# Changing a minibinder for MIX23, step by step

The target was Protein MIX23 from Strongyloidea.

Target sequence: MSSSAQVDCKDLAAFMTRLGALRKADDSVIIELNDALPTQSFHPKNSRATCEHVGKRLAELQLERIALIERCLSENQQQENSVPQGTMEARLLRNTIRQIRAEFEVEEIIGARTRKAVDERCGKIF

Starting binder sequence: QNFDFASDEDFRHFAFELLKEALETGRVREAERQLRAYVAEYERRGDEEKHEAATRYAGVAAFIQ

Predicted complex (target, then binder):
Amino acid sequence: MSSSAQVDCKDLAAFMTRLGALRKADDSVIIELNDALPTQSFHPKNSRATCEHVGKRLAELQLERIALIERCLSENQQQENSVPQGTMEARLLRNTIRQIRAEFEVEEIIGARTRKAVDERCGKIF
Amino acid sequence: QNFDFASDEDFRHFAFELLKEALETGRVREAERQLRAYVAEYERRGDEEKHEAATRYAGVAAFIQ
């Protein structure tokens, strides 16, 4: 089930909860990597295939998080465009948009941490 | 320790770069401590937007450890 298709982007708390769940999903993939590598570290070719699979899974998870952020940013921006400036609704929408935009920067840090964890166990795969 | 940023965006950018560099150098615990000092100071000042940003990045620092 795609989580980005089901979140009500007008509900900032629901957005943040869903994004957080998707961020924690990286941990499960890293656990799978750790489970696969300790006994297979003596077989470099098998380790490379495992590392590439994990890397692809993590990239797919991040793409799902980015798609969620982009959708919710776009929907709130569209709603802001339909509301007169200077209203309380416009102010709340600007605040929501600012908070959603900040999550792109958080994604860069989380992605870097995930890549570092893979690199530490896999070396630089390439 | 400078707490006086020209804008909320300047502080958000500083906090992002601080944590990104800390991750690259392996000093994430130190960065979290520094970010929590910003959380405390902006709470004391009532600076809601900088407090929110500092809290966000302190939380990220804890999460990535």

Every structure here was computed, and every binding outcome was inferred from those models rather than measured.

## 1. Position 26

Glutamine went in place of the binder's Gly26, a loop residue that just grazed target Lys116. The result was a poorer predicted binder, with no reliable placement on the target. The loop may have needed glycine's flexibility.

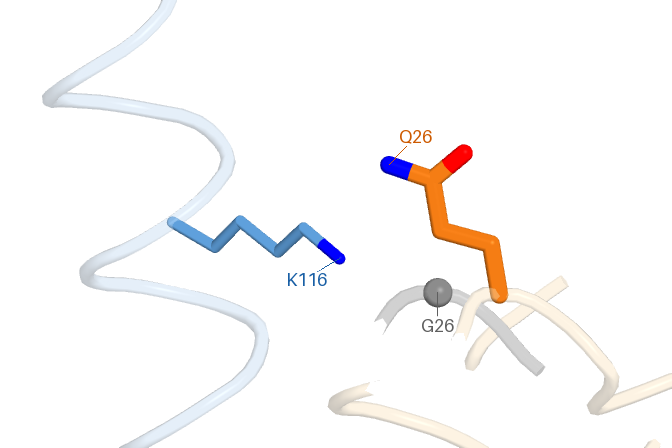
Glutamine (orange) in place of Gly26 (gray), with target Lys116 in blue. Here and below, any dashes link polar atoms that lie close in one sampled model; a bond that most other predictions lack is treated as absent in the text.

## 2. Position 52

On the binder's third helix, Glu52 rested against target Gln99. Glutamine in place of Glu52 made a far poorer predicted binder, whose binding mode was uncertain. The change removed a negative charge, but the old contact did not explain so large a loss.

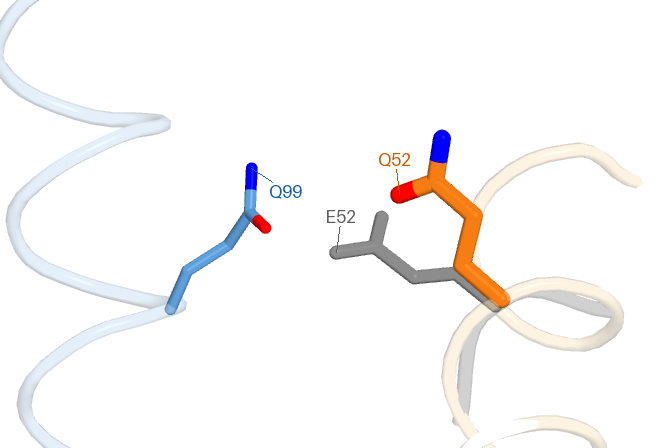
Glutamine in place of Glu52, overlaid on the earlier pose beside target Gln99.

## 3. Position 63

Binder Phe63 lay against target Arg23, Lys24 and Ile110 and made a backbone hydrogen bond to Arg113. With glutamate in place of Phe63, the design was a poorer predicted binder and could not be placed with confidence. Nearby positive charges apparently could not compensate for losing the ring.

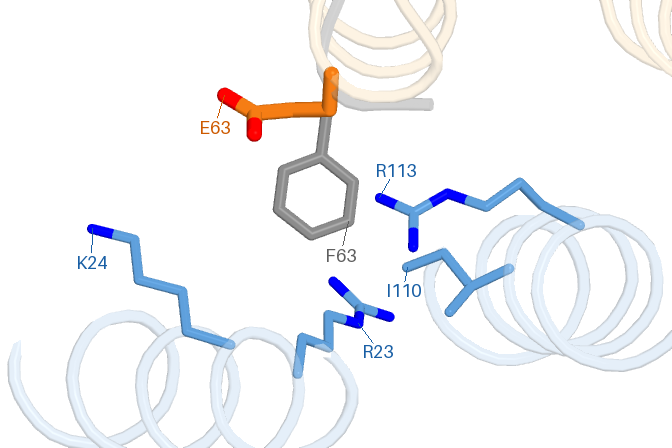
Glutamate in place of Phe63, overlaid on the earlier pose with target Arg23, Lys24, Ile110 and Arg113.

## 4. Position 19

Tyrosine went in place of Leu19, which reached from the binder's first helix to target Ile109. This was a much poorer predicted binder, lacking a dependable bound structure. The ring was probably too bulky for leucine's space.

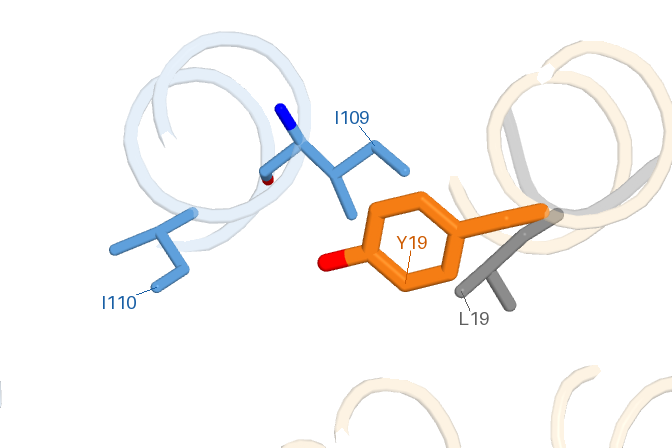
Tyrosine in place of Leu19, superimposed on the earlier pose near target Ile109 and Ile110.

## 5. Position 19

Phenylalanine in place of binder Leu19 altered the same contact with target Ile109. It too gave a far poorer predicted binder with no clear docking position. Since phenylalanine lacks tyrosine's hydroxyl, the ring's size or shape was the likelier problem.

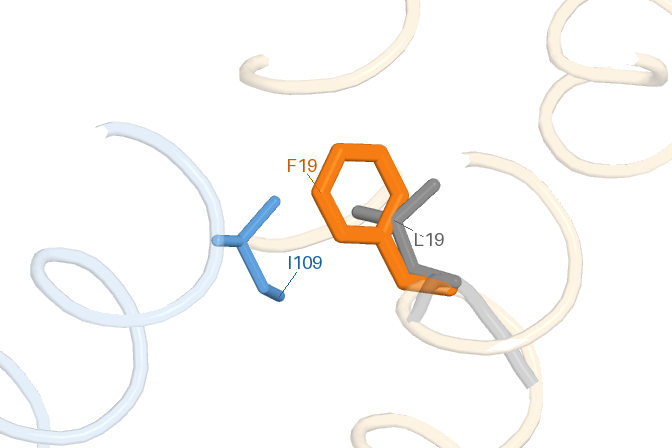
Phenylalanine in place of Leu19, overlaid on the earlier pose beside target Ile109.

## 6. Position 63

Tyrosine in place of binder Phe63 added a hydroxyl to the ring that met target Arg23, Lys24 and Ile110. The design was a better predicted binder and became the running best.

Tyr63 kept the contact with target Ile110 and traded those with Arg23, Lys24 and Arg113 for packing and a hydrogen bond with Asp27. Tyrosine probably suited this spot because it offered both a nonpolar face and a hydrogen bond donor.

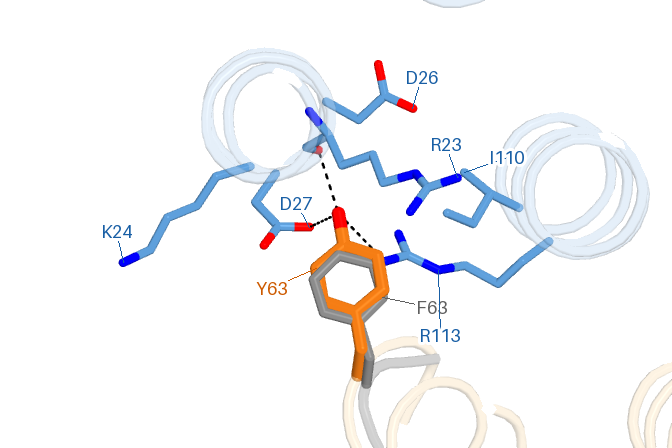
Tyrosine in place of Phe63, with target Arg23, Lys24, Asp27, Ile110 and Arg113.

## 7. Positions 13 and 16

Lysine went in place of both His13 and Phe16 on the binder's first helix. His13 had no consistent partner, while Phe16 lay across target Glu105, Glu108 and Ile109. Together the changes made a poorer predicted binder than the running best.

Lys13 found no lasting contact either. Lys16 formed salt bridges with both glutamates but left Ile109, which binder Lys20 now touched. The new charge pairs may not have repaid the lost nonpolar cover, though neither change was tested alone.

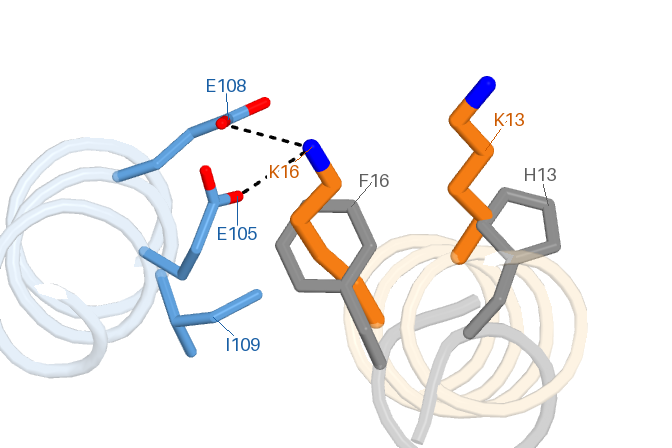
Lysines in place of His13 and Phe16, with target Glu105, Glu108 and Ile109.

## 8. Positions 16 and 19

This step put threonine in place of Phe16 and arginine in place of Leu19. Both binder residues had touched target Ile109, and Phe16 also met Glu105 and Glu108. A far poorer predicted binder resulted, with no trustworthy model of the complex. Taking two hydrophobic neighbours from Ile109 was a plausible cause.

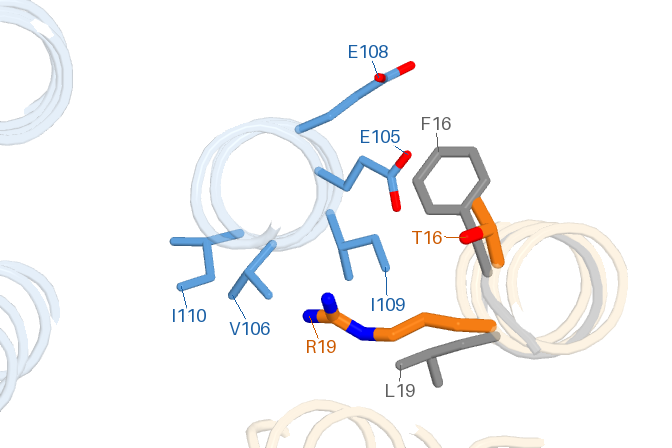
Threonine in place of Phe16 and arginine in place of Leu19, overlaid on the earlier pose near target Glu105, Glu108 and Ile109.

## 9. Positions 16 and 20

The binder received lysine in place of Phe16 and leucine in place of Lys20. Phe16 had covered target Glu105, Glu108 and Ile109, and Lys20 had formed a salt bridge with Glu108. This was a far better predicted binder, and both changes joined Tyr63 in the running best.

Lys16 touched the same target residues as the ring had and took over the salt bridge, while Leu20 settled against Ile109. Elsewhere, binder Arg56 left target Val106 and came near the like-charged Arg23. The pair probably worked by pairing Glu108's charge while keeping Ile109 in hydrophobic company. Lys16 had also appeared in step 7, so its value seemed to depend on its neighbours.

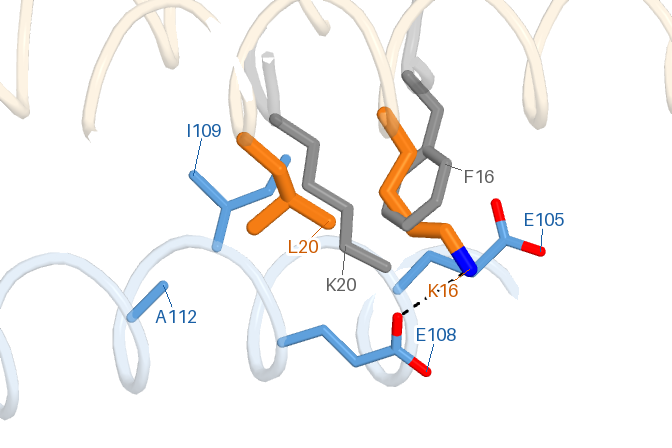
Lysine in place of Phe16 and leucine in place of Lys20, with target Glu105, Glu108, Ile109 and Ala112.

## 10. Position 60

Val60, on the binder's third helix, sat against target Val106 and Ile109. Leucine in place of Val60 produced a much poorer predicted binder.

Leu60 reached the same partners, but binder Lys16 lost touch with target Glu105, and binder Glu52 lost its hydrogen bond to target Gln99. Leucine's different shape may have nudged the helices out of position.

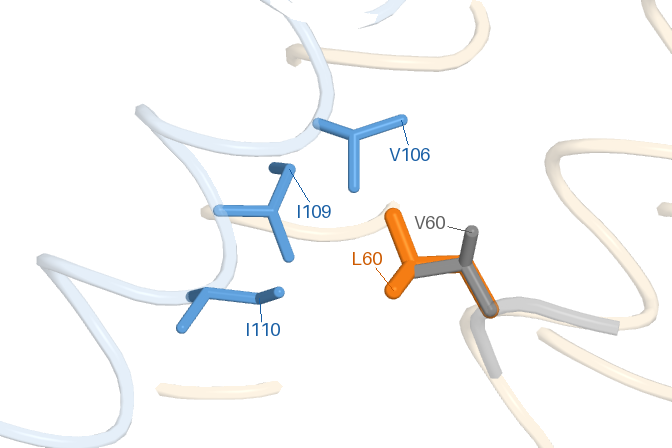
Leucine in place of Val60, with target Val106, Ile109 and Ile110.

## 11. Position 57

Binder Tyr57 hydrogen-bonded to target Glu105 and leaned on Ile109. Phenylalanine in place of Tyr57 gave a better predicted binder, and the change was carried forward.

Phe57 nestled against target Glu105, Val106 and Ile109. On the binder's first helix, Asp8 gained contact with target Arg98, while Arg12 moved away from that like charge and onto target Ala102 and Glu105. Dropping the hydroxyl seemingly allowed a closer fit that outweighed the hydrogen bond.

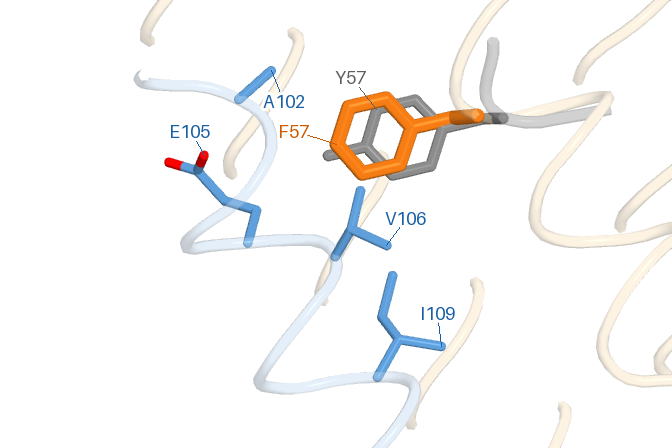
Phenylalanine in place of Tyr57, with target Ala102, Glu105, Val106 and Ile109.

## 12. Position 52

By now, binder Glu52 had a salt bridge with target Arg98 and a hydrogen bond to Gln99. Leucine in place of Glu52 made a comparable predicted binder, and the running best stood.

Leu52 only brushed Gln99, but binder Asp8 formed a salt bridge with Arg98, perhaps compensating. A charge at position 52 was thus dispensable in this design, although glutamine had been costly in the starting one.

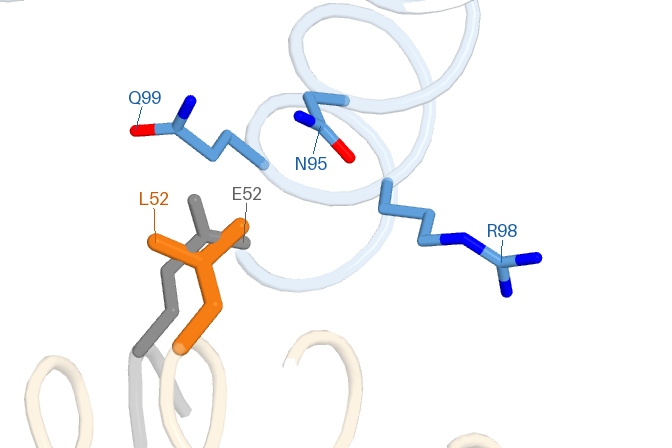
Leucine in place of Glu52, with target Asn95, Arg98 and Gln99.

## 13. Position 23

Lysine went in place of the binder's Leu23, a first-helix residue lying against target Ala112 and Arg113. The variant was a far poorer predicted binder, and its position on the target was unresolved. Repulsion from Arg113 and nearby target Lys116 was a likely reason.

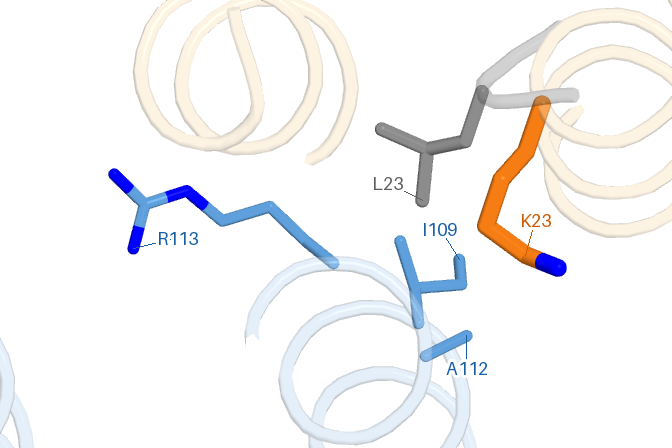
Lysine in place of Leu23, with target Ile109, Ala112 and Arg113.

## 14. Positions 16 and 60

Asparagine in place of binder Lys16 came with serine in place of Val60. The lysine had contacted target Glu105, Glu108 and Ile109, and the valine had met Val106 and Ile109. The outcome was a much poorer predicted binder with no convincing bound arrangement. Losing the salt bridge to Glu108, the hydrophobic packing or both could have been responsible.

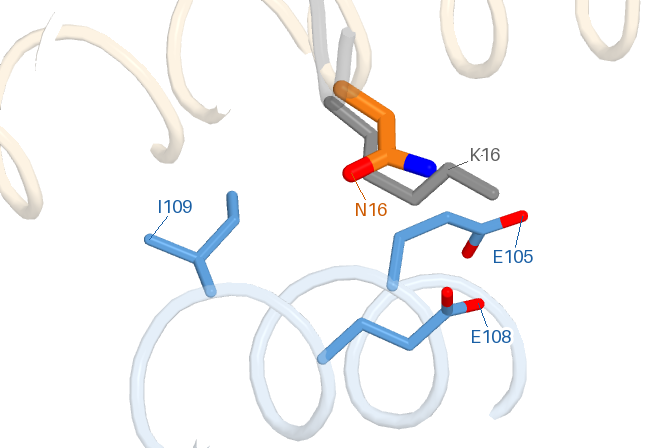
Asparagine in place of Lys16, superimposed on the earlier pose with target Glu105, Glu108 and Ile109.

## 15. Position 60

Isoleucine went in place of binder Val60, opposite target Val106 and Ile109. It gave about as good a predicted binder, so valine stayed. Ile60 held the same contacts without the losses seen with leucine. Isoleucine and valine both branch next to the backbone, which suggested that shape mattered more here than size.

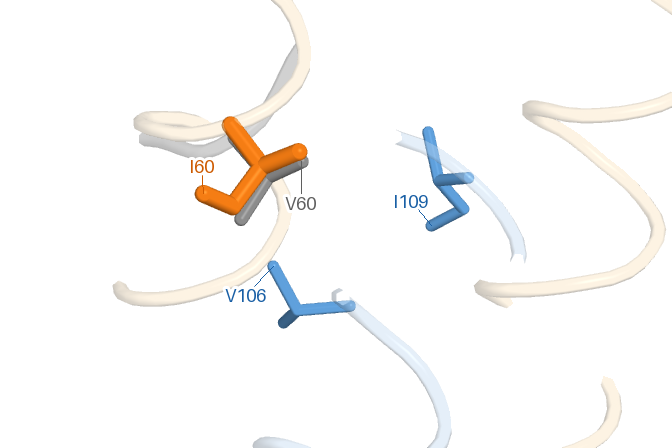
Isoleucine in place of Val60, with target Val106 and Ile109.

## 16. Position 23

Glutamine in place of binder Leu23 changed the side chain resting on target Ala112 and Arg113. As a predicted binder, it was roughly level with the running best, which kept leucine.

Gln23 still touched target Arg113, hydrogen-bonded to the backbone of Ile109 and made a backbone hydrogen bond with Lys116. This tolerance of a neutral polar residue pointed to charge as lysine's problem in step 13.

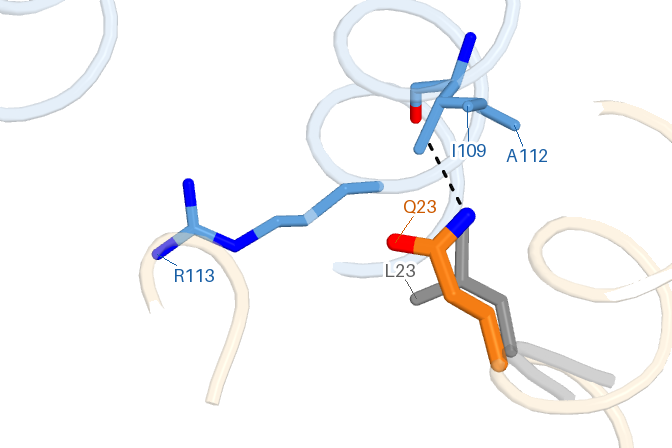
Glutamine in place of Leu23, with target Ile109, Ala112 and Arg113.

## 17. Position 16

Binder Lys16 lay along target Glu105 and Ile109 and paired with Glu108. Glutamate in place of Lys16 yielded a far poorer predicted binder, for which no well-defined complex emerged. A negative charge between two target glutamates was probably repelled.

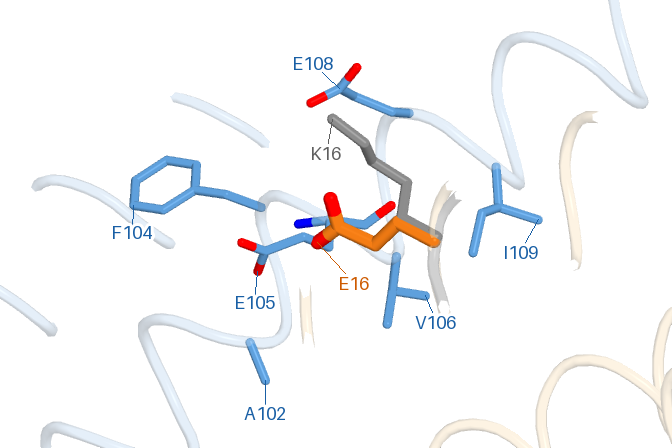
Glutamate in place of Lys16, overlaid on the earlier pose near target Glu105, Glu108 and Ile109.

## 18. Position 49

Glu49, on the binder's third helix, formed a salt bridge with target Arg98. With arginine in place of Glu49, the design was a similar predicted binder and was not kept.

Arg49 still lay against Arg98 despite their like charges, while binder Asp8 lost contact with Arg98 and binder Arg12 stopped packing against target Glu105. The contacts did not explain why this cost so little.

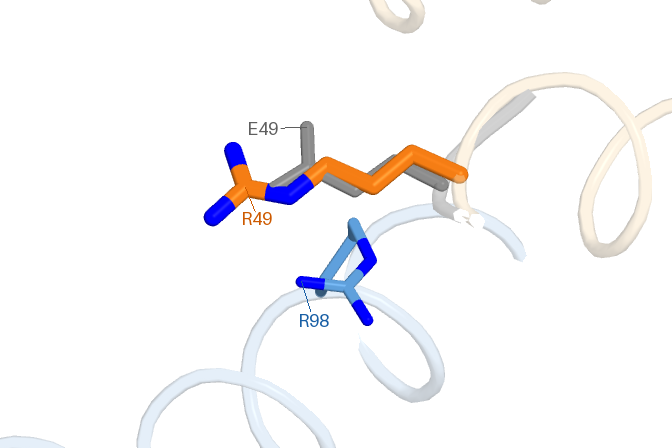
Arginine in place of Glu49, with target Arg98.

## 19. Position 19

Isoleucine went in place of binder Leu19, next to target Ile109. The result was an essentially equivalent predicted binder, and leucine remained. Ile19 preserved the contact, probably because a side chain of leucine's size fitted where the larger rings had not.

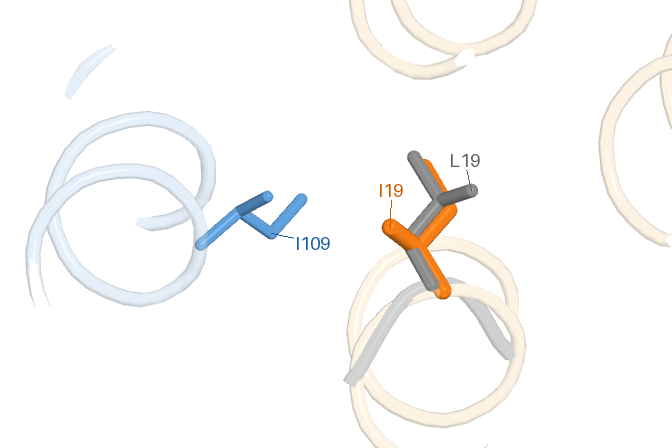
Isoleucine in place of Leu19, with target Ile109.

## The resulting design

The best design overall came from step 11 and was a far better predicted binder than the start, with a confidently modelled interface. It carried lysine in place of Phe16, leucine in place of Lys20, phenylalanine in place of Tyr57 and tyrosine in place of Phe63.

Final binder sequence: QNFDFASDEDFRHFAKELLLEALETGRVREAERQLRAYVAEYERRGDEEKHEAATRFAGVAAYIQ

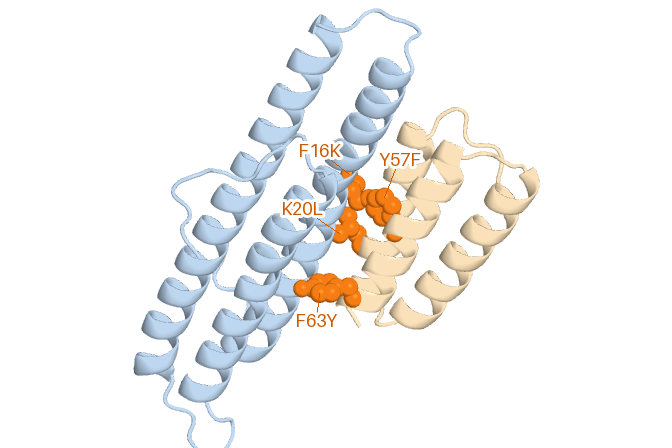
The final complex, with the target in pale blue, the binder in pale orange and the changed side chains as orange spheres.

## What MIX23 wants from a binder

The predictions favored a close hydrophobic fit around target Val106 and Ile109, supplied by binder Leu19, Leu20, Phe57, Val60 and Ile64. Shape appeared decisive. Isoleucine was tolerated at positions 19 and 60, whereas aromatic rings at 19 and leucine at 60 were strongly disfavored. The preferred ring depended on its surroundings: phenylalanine at 57, against the hydrophobic patch, and tyrosine at 63, beside target Ile110. That tyrosine's hydrogen bond to target Asp27 did not persist in the final model.

Around this patch, the predictions favored lysine at binder position 16, facing target Glu105 and Glu108, when paired with leucine at 20. Position 23, beside target Arg113, accepted leucine or glutamine. The charges to avoid were a negative one at 16 and a positive one at 23.

Near target Arg98, the models were more forgiving in the improved design, accepting arginine at binder position 49 or leucine at 52. In the starting design, however, they strongly preferred glutamate to glutamine at 52, and they favored keeping glycine in the loop at 26.